The target is the signal transduction histidine kinase dimerisation/phosphoacceptor domain-containing protein from Katanobacteria.

Target sequence, possibly a single domain: MSDINIKKIRDLLHNVNSPITTIMGYSELIQRKYTEGNINDPEKVIDWIKAIHGETLRIRDYVKDISEEVSEIKEE

Starting nanobody, numbered sequentially along the chain: QVQLQESGGGLVQAGGSLRLSCTYSGQIDSIILIGWFRQAPGKERETVATITMLSGFAQYADAVKGRFTISRDNAKDTVYLEMNSLKPEDTAVYYCASINEDSEGGRYGNWGQGTQVTVSS

Backbone model:
């Protein structure tokens, strides 16, 4: 018999906030550089996009963990 | 490069208030995010609050929501942490850190030296 850990789900939900803020920061940076015509190194832009993608994968992993915790409720 | 310096720490009674400052210098236009972190004795370092430098979008740890406010003052090149309703469990060394344009993939790579906050019962 598995019981849901409400605290664990809350902790996972809160962990999503950090990658959201980081994604927001990088997307704002890219938008500013583009609108100011200040893209001097396309490889840096690709690196910033890779950072966004990495943070998106972290969110996916947290959501997967939350889904697994919630699915244990249905088995009871 | 970017340099960060914390100030404003000290000893305060429970229920009291402090304002921490994180002054940044150098290539300040490269700063994407600034965060406040803390480490209590025998504990792992934890995120307290973060702010995006362009829009001022802020996020907080659950333990400090409603009591702490992160803000920035572009004219003074400073990010603040207003700490109200302080509790003994807020006792820690507080660090500011930044993610810059050249930082490795979403990691805080520039750190201040820290400032001690002690909340007495």
């Amino acid at each position: 018999m598995s019981d849901i850990n409400i605290k664990k789900i809350r902790d996972l939900l809160h962990n999503v906030n950090s990658p959201i803020t980081t994604i927001m920061g990088y997307s704002e940076l890219i938008q500013r550089k583009y609108t100011e015509g200040n893209i001097n190194d396309p490889e840096k832009v690709i690196d910033w996009i890779k950072a966004i993608h990495g943070e998106t994968l972290r969110i996916r992993d947290y959501v997967k963990d939350i889904s697994e915790e919630v699915s244990e409720i249905k088995e009871e | 490069q970017v340099q960060l310096q914390e100030s404003g720490g000290g000893l305060v009674q429970a229920g009291g208030s402090l304002r921490l400052s994180c002054t940044y210098s150098g290539q300040i236009d490269s700063i994407i995010l600034i965060g406040w972190f803390r480490q209590a004795p025998g504990k792992e370092r934890e995120t307290v609050a973060t702010i995006t430098m362009l829009s001022g979008f802020a996020q907080y740890a659950d333990a400090v929501k409603g009591r702490f406010t992160i803000s920035r003052d572009n004219a003074k090149d400073t990010v603040y942490l207003e700490m109200n309703s302080l509790k003994p469990e807020d006792t820690a060394v507080y660090y500011c850190a930044s993610i810059n344009e050249d930082s490795e993939g979403g990691r805080y790579g520039n750190w201040g030296q820290g400032t001690q906050v002690t909340v007495s019962s």

All structures and binding effects here are computed predictions that experiments would need to confirm.

## Step 1

Q: The binder's Leu54, in CDR2, rests against target Glu28 and Arg32. What does L54F do?

A: Computed binding holds steady, and the starting design remains the baseline. Phe54 also reaches target Leu29, but binder Thr52 loses target Met24, so the changes may cancel.

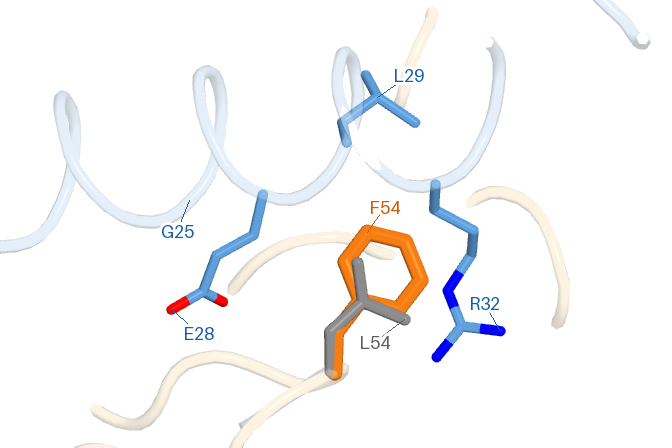
L54F near target Glu28, Leu29 and Arg32, with the old side chain gray, the new one orange and target residues blue. These views use one predicted model apiece and draw its polar contacts as dashes; the text follows the consensus of the predictions, so the two can differ.

## Step 2

Q: In the binder's CDR3, Glu104 has no lasting contact, while the Gly106 backbone hydrogen-bonds to target Tyr26. How does E104P/G106P fare?

A: Computed binding goes up, and both prolines join the baseline. Pro106 lies against target Tyr26, Ala51 and Glu55, binder Gly105 takes over the backbone bond, and Pro104 makes no stable contact. Added packing and a stiffer loop may both help, though neither substitution is tested alone.

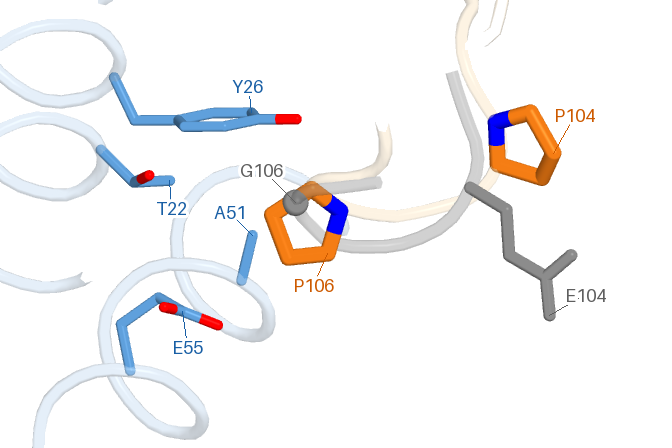
E104P/G106P with target Thr22, Tyr26, Ala51 and Glu55.

## Step 3

Q: Binder Ile32, in CDR1, sits against target Gly25, Tyr26 and Leu29. What follows from I32Y?

A: Computed binding goes down sharply, and the baseline stands. The binder cannot be placed reliably on the target. A tyrosine ring is probably too bulky this close to the helix.

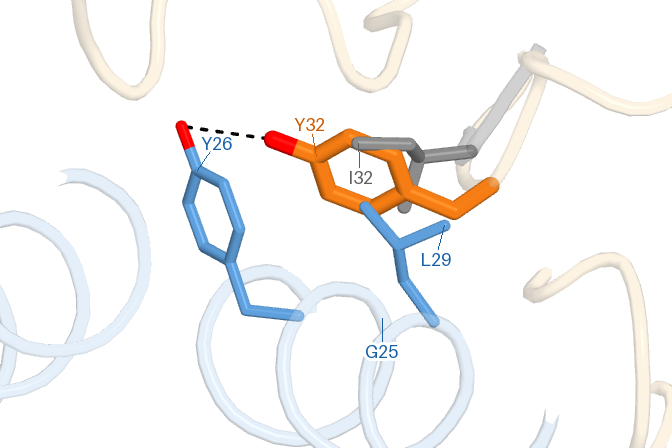
I32Y beside target Gly25, Tyr26 and Leu29.

## Step 4

Q: Binder Leu54 touches target Glu28 and Arg32. Binder Glu101, in CDR3, forms salt bridges with target Arg32 and Lys33, touches Leu29 and Trp48, and makes a backbone hydrogen bond to Trp48. What about L54D/E101G?

A: Computed binding goes up, so both substitutions are kept. Asp54 forms a salt bridge with target Arg32, despite lying near the similarly charged Glu28. Gly101 keeps only the backbone bond, while binder Asp29 now pairs with target Arg32 and Lys33. The aspartates may serve these positive charges better than Glu101 did, but the credit cannot be divided between the substitutions.

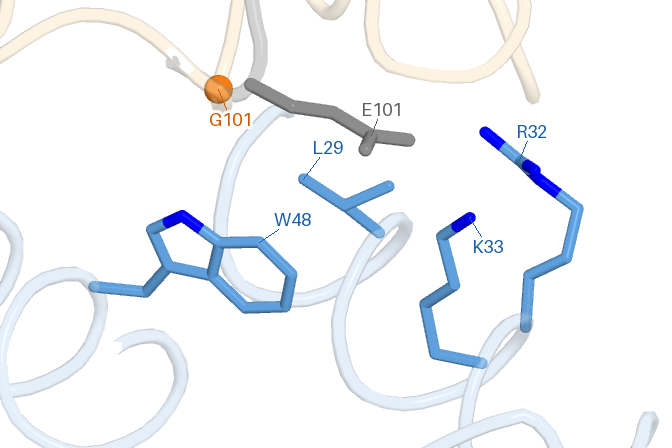
E101G with target Leu29, Arg32, Lys33 and Trp48.

## Step 5

Q: Binder Ser30, in CDR1, grazes target Leu29 and Lys33, and binder Asp54 pairs with target Arg32. What is the effect of S30T/D54W?

A: The pair sends computed binding down and is dropped. Thr30 meets target Leu29, and Trp54 covers Glu28 and Arg32 without a salt bridge. That missing charge pair is a plausible cause, though two residues change.

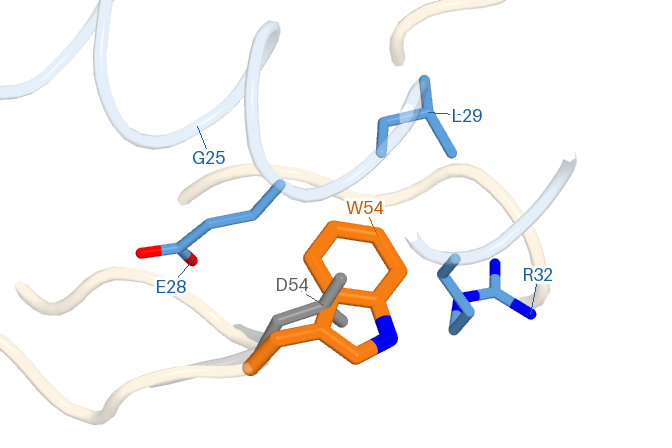
D54W near target Glu28, Leu29 and Arg32.

## Step 6

Q: Binder Leu33, in CDR1, nestles against target Thr21 and Thr22. How does L33F compare?

A: Computed binding goes down steeply, so leucine stays. No dependable docking arrangement emerges, which suggests that a rigid ring does not fit the space by these threonines.

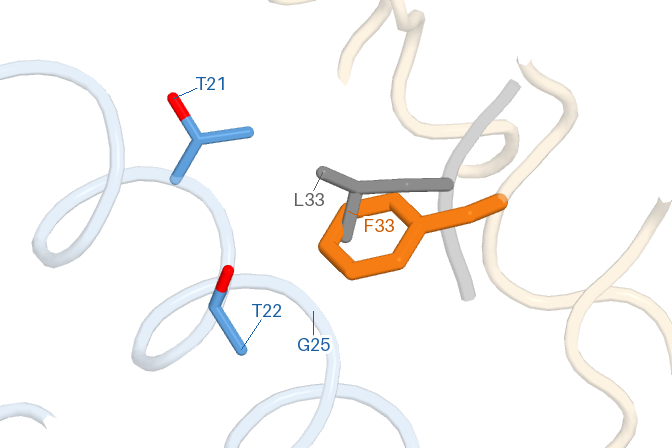
L33F beside target Thr21, Thr22 and Gly25.

## Step 7

Q: Binder Ile99, in CDR3, only brushes target Tyr26. What happens with I99L?

A: Computed binding is essentially unchanged, and the baseline keeps isoleucine. Leu99 sits more fully against Tyr26, but the two similar hydrophobic residues seem interchangeable here.

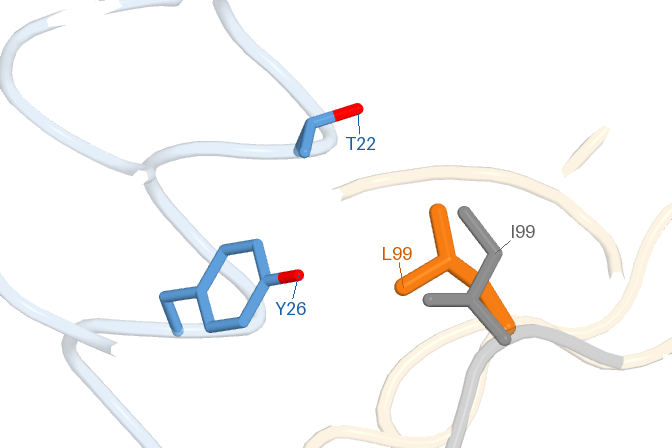
I99L with target Thr22 and Tyr26.

## Step 8

Q: In CDR2, binder Asp54 bridges to target Arg32 and binder Phe57 leans on target Met24. What does D54S/F57E bring?

A: Computed binding goes down a long way, and neither is kept. Ser54 touches only Glu28, Glu57 lies against Met24, and binder Gln59 loses its hydrogen bond to target Asn17. Removing a salt bridge and putting a charge on a nonpolar side chain could both be costly.

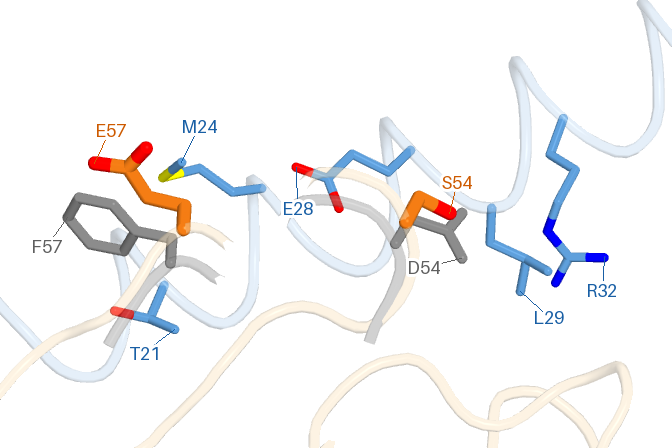
D54S/F57E with target Met24, Glu28 and Arg32.

## Step 9

Q: Binder Asp54 pairs with target Arg32, and binder Pro106 rests on target Tyr26. How does D54A/P106G turn out?

A: Computed binding goes down heavily, leaving the baseline in place. The binder's position becomes too uncertain to assign contacts. Losing the charge, loosening CDR3, or both may be responsible.

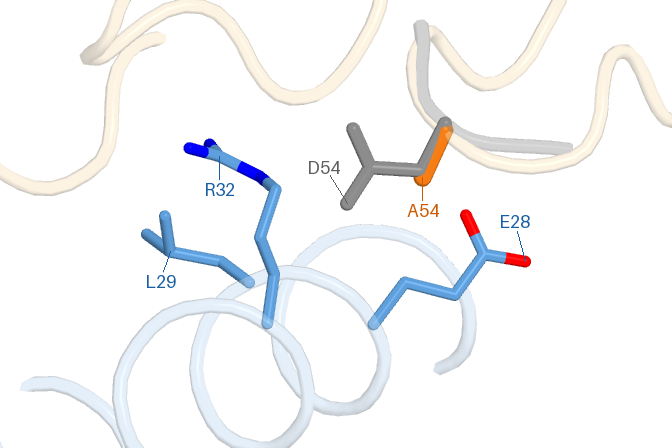
D54A near target Glu28, Leu29 and Arg32.

## Step 10

Q: Binder Ser30 lightly touches target Leu29 and Lys33. What does S30A do?

A: Computed binding stays level, and serine is retained. Ala30 merely grazes Leu29, so the hydroxyl appears to contribute little in this baseline.

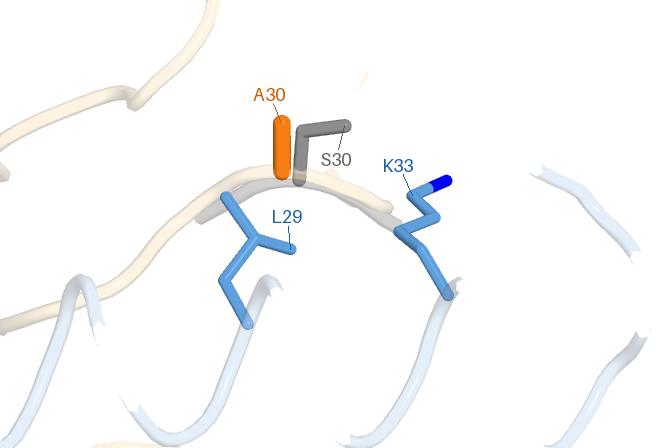
S30A with target Leu29 and Lys33.

## Step 11

Q: Binder Ile32 contacts target Gly25, Tyr26 and Leu29. What is the result of I32V?

A: Computed binding goes up, and Val32 enters the baseline. It keeps Gly25 and Tyr26 but lets go of Leu29. Binder Ser30 gains a hydrogen bond to target Lys33, and the binder's Ile31 backbone gains one to target Arg32, though binder Asp29 loses its salt bridge there. The smaller side chain may let CDR1 settle more comfortably against the helix.

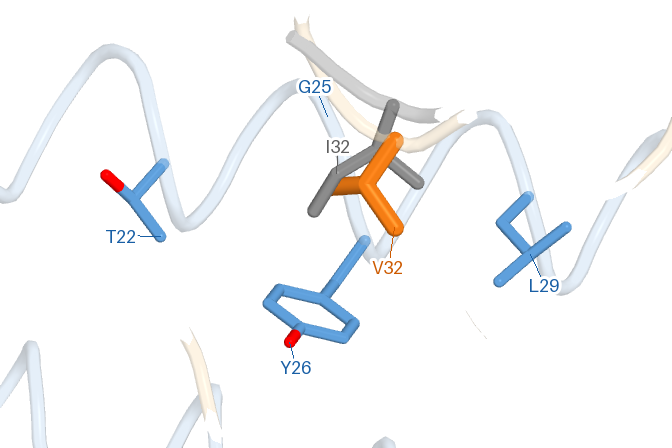
I32V beside target Gly25, Tyr26 and Leu29.

## Step 12

Q: Binder Asp54 has a salt bridge to target Arg32 and a backbone hydrogen bond to Glu28, while binder Ile99 skims target Tyr26. What about D54H/I99L?

A: Computed binding goes down, and the pair is set aside. His54 touches Glu28 and Arg32 but makes neither bond, Leu99 meets Tyr26, and the two new CDR1 hydrogen bonds disappear. Since I99L alone was neutral on an earlier baseline, replacing aspartate is the likelier cause.

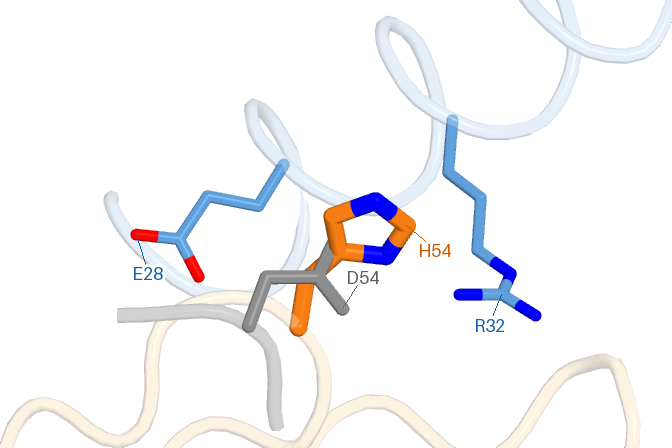
D54H with target Glu28 and Arg32.

## Step 13

Q: Binder Ser30 hydrogen-bonds to target Lys33, and binder Ser55, in CDR2, to target Glu28. How does S30W/S55N fare?

A: Computed binding hardly moves, so both serines stay. Trp30 trades its hydrogen bond for packing against target Lys33 and Trp48, while Asn55 preserves the bonds to Glu28. Position 30 apparently has room for bulk, with no evident reward.

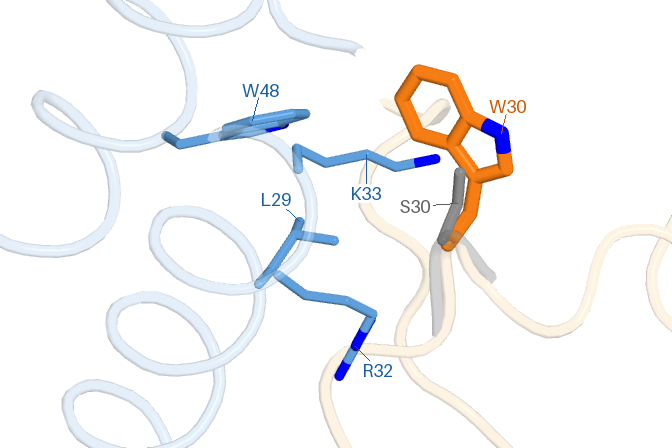
S30W near target Lys33 and Trp48.

## Step 14

Q: Binder Val32 lies against target Gly25 and Tyr26. What follows from V32Y?

A: Computed binding goes down markedly, and valine remains. Tyr32 adds contact with target Leu29 and a hydrogen bond to Tyr26, gains that do not explain the result. However, binder Thr52 and Met53 lose contacts with target Glu28, so the ring may push CDR2 out of position.

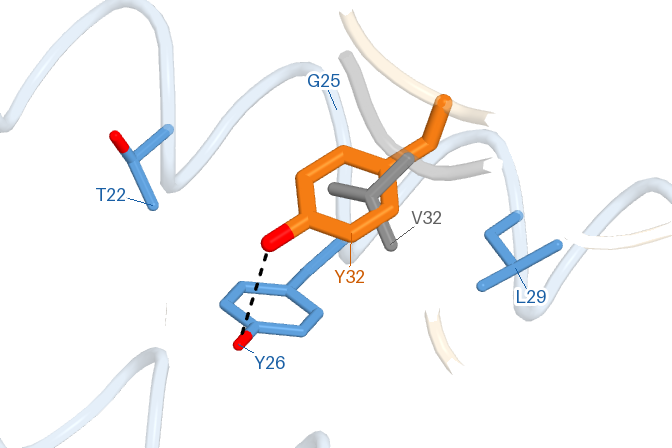
V32Y beside target Gly25, Tyr26 and Leu29.

## Step 15

Q: Binder Ser30 hydrogen-bonds to target Lys33, and binder Asp54 pairs with target Arg32. What does S30K/D54N do?

A: Down goes computed binding, and the baseline is unchanged. Lys30 touches target Leu29, Lys33 and Trp48, while Asn54 offers Arg32 a hydrogen bond in place of the salt bridge. Both substitutions make the binder more positive beside a positive patch, so either could be at fault.

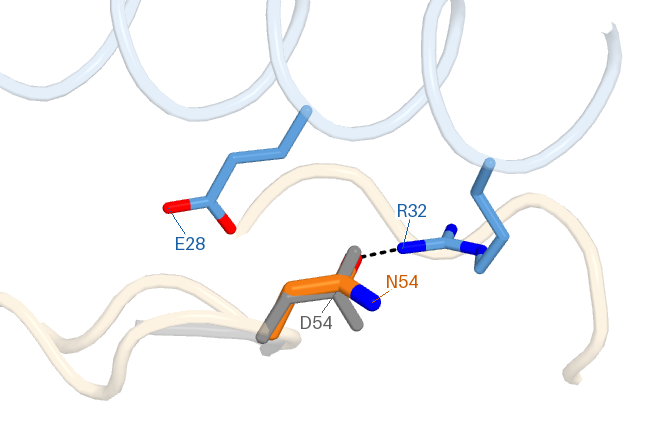
D54N with target Glu28 and Arg32.

## Step 16

Q: Binder Asp54 still bridges to target Arg32, and binder Pro106 sits on target Tyr26. How does D54A/P106G perform with Val32 present?

A: Again computed binding goes down sharply, and both are rejected. Ala54 touches only Glu28, Gly106 just skims target Thr22, Tyr26 and Glu55, and binder Ser30 and Ile31 lose their hydrogen bonds. Weakening two loops together probably loosens the whole fit.

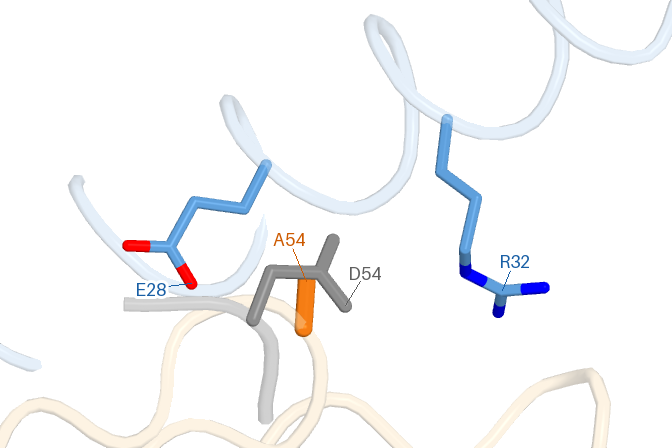
D54A near target Glu28 and Arg32.

## Step 17

Q: Binder Phe57 covers target Thr21 and Met24. What happens with F57L?

A: Computed binding is about the same, and phenylalanine stays. Leu57 loses Thr21 but keeps Met24, suggesting that nonpolar contact matters more here than an aromatic ring.

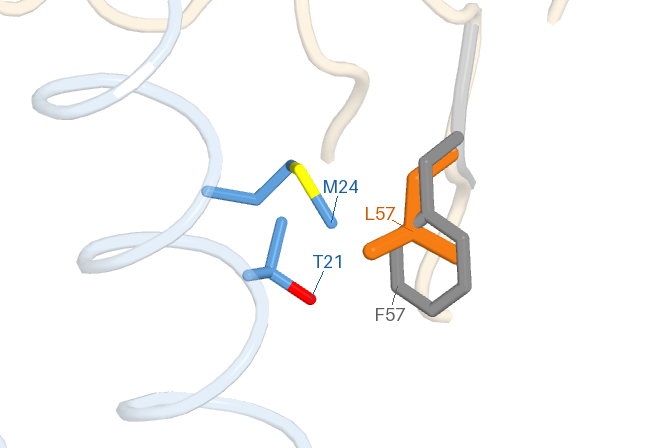
F57L with target Thr21 and Met24.

## The resulting design

The best design carries I32V/L54D/E101G/E104P/G106P. Its computed binding is far above that of the starting nanobody, and its modelled interface is moderately confident.

Final sequence: QVQLQESGGGLVQAGGSLRLSCTYSGQIDSIVLIGWFRQAPGKERETVATITMDSGFAQYADAVKGRFTISRDNAKDTVYLEMNSLKPEDTAVYYCASINGDSPGPRYGNWGQGTQVTVSS

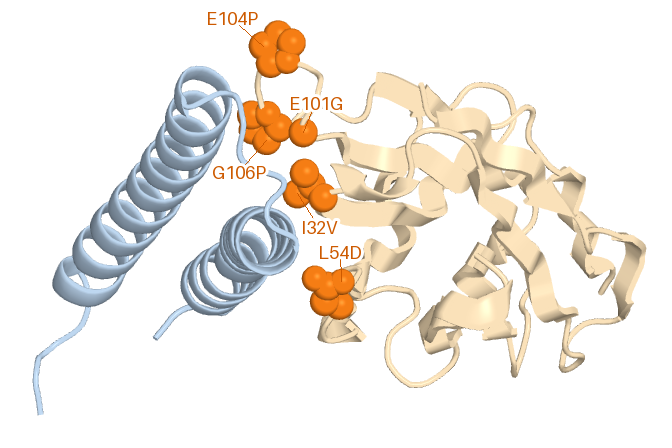
The final complex, with the target pale blue, the binder pale orange and side chains that differ from the start as orange spheres.

## What this target wants

The predictions favor compact aliphatic side chains against the middle of the target helix: binder Val32 on Gly25 and Tyr26, and binder Leu33 on Thr21 and Thr22. Tyrosine at 32 and phenylalanine at 33 are strongly disfavored, even when the ring adds contacts.

They also favor acidic partners for the target's positive residues, with binder Asp54 facing Arg32, Asp29 facing Lys33 and Asp102 facing Lys44. Every design that replaces Asp54 has lower computed binding, although each carries a second substitution. Target Glu28 takes hydrogen bonds from binder residues 52 to 55, and target Met24 suits phenylalanine or leucine at binder position 57, where a charge is probably best avoided.

In CDR3, the favored arrangement has Pro106 on target Tyr26 and the Gly101 backbone bonded to target Trp48, though both arrive in paired substitutions. Binder positions 30, 55 and 99 appear more tolerant, and extra packing there brings no predicted gain.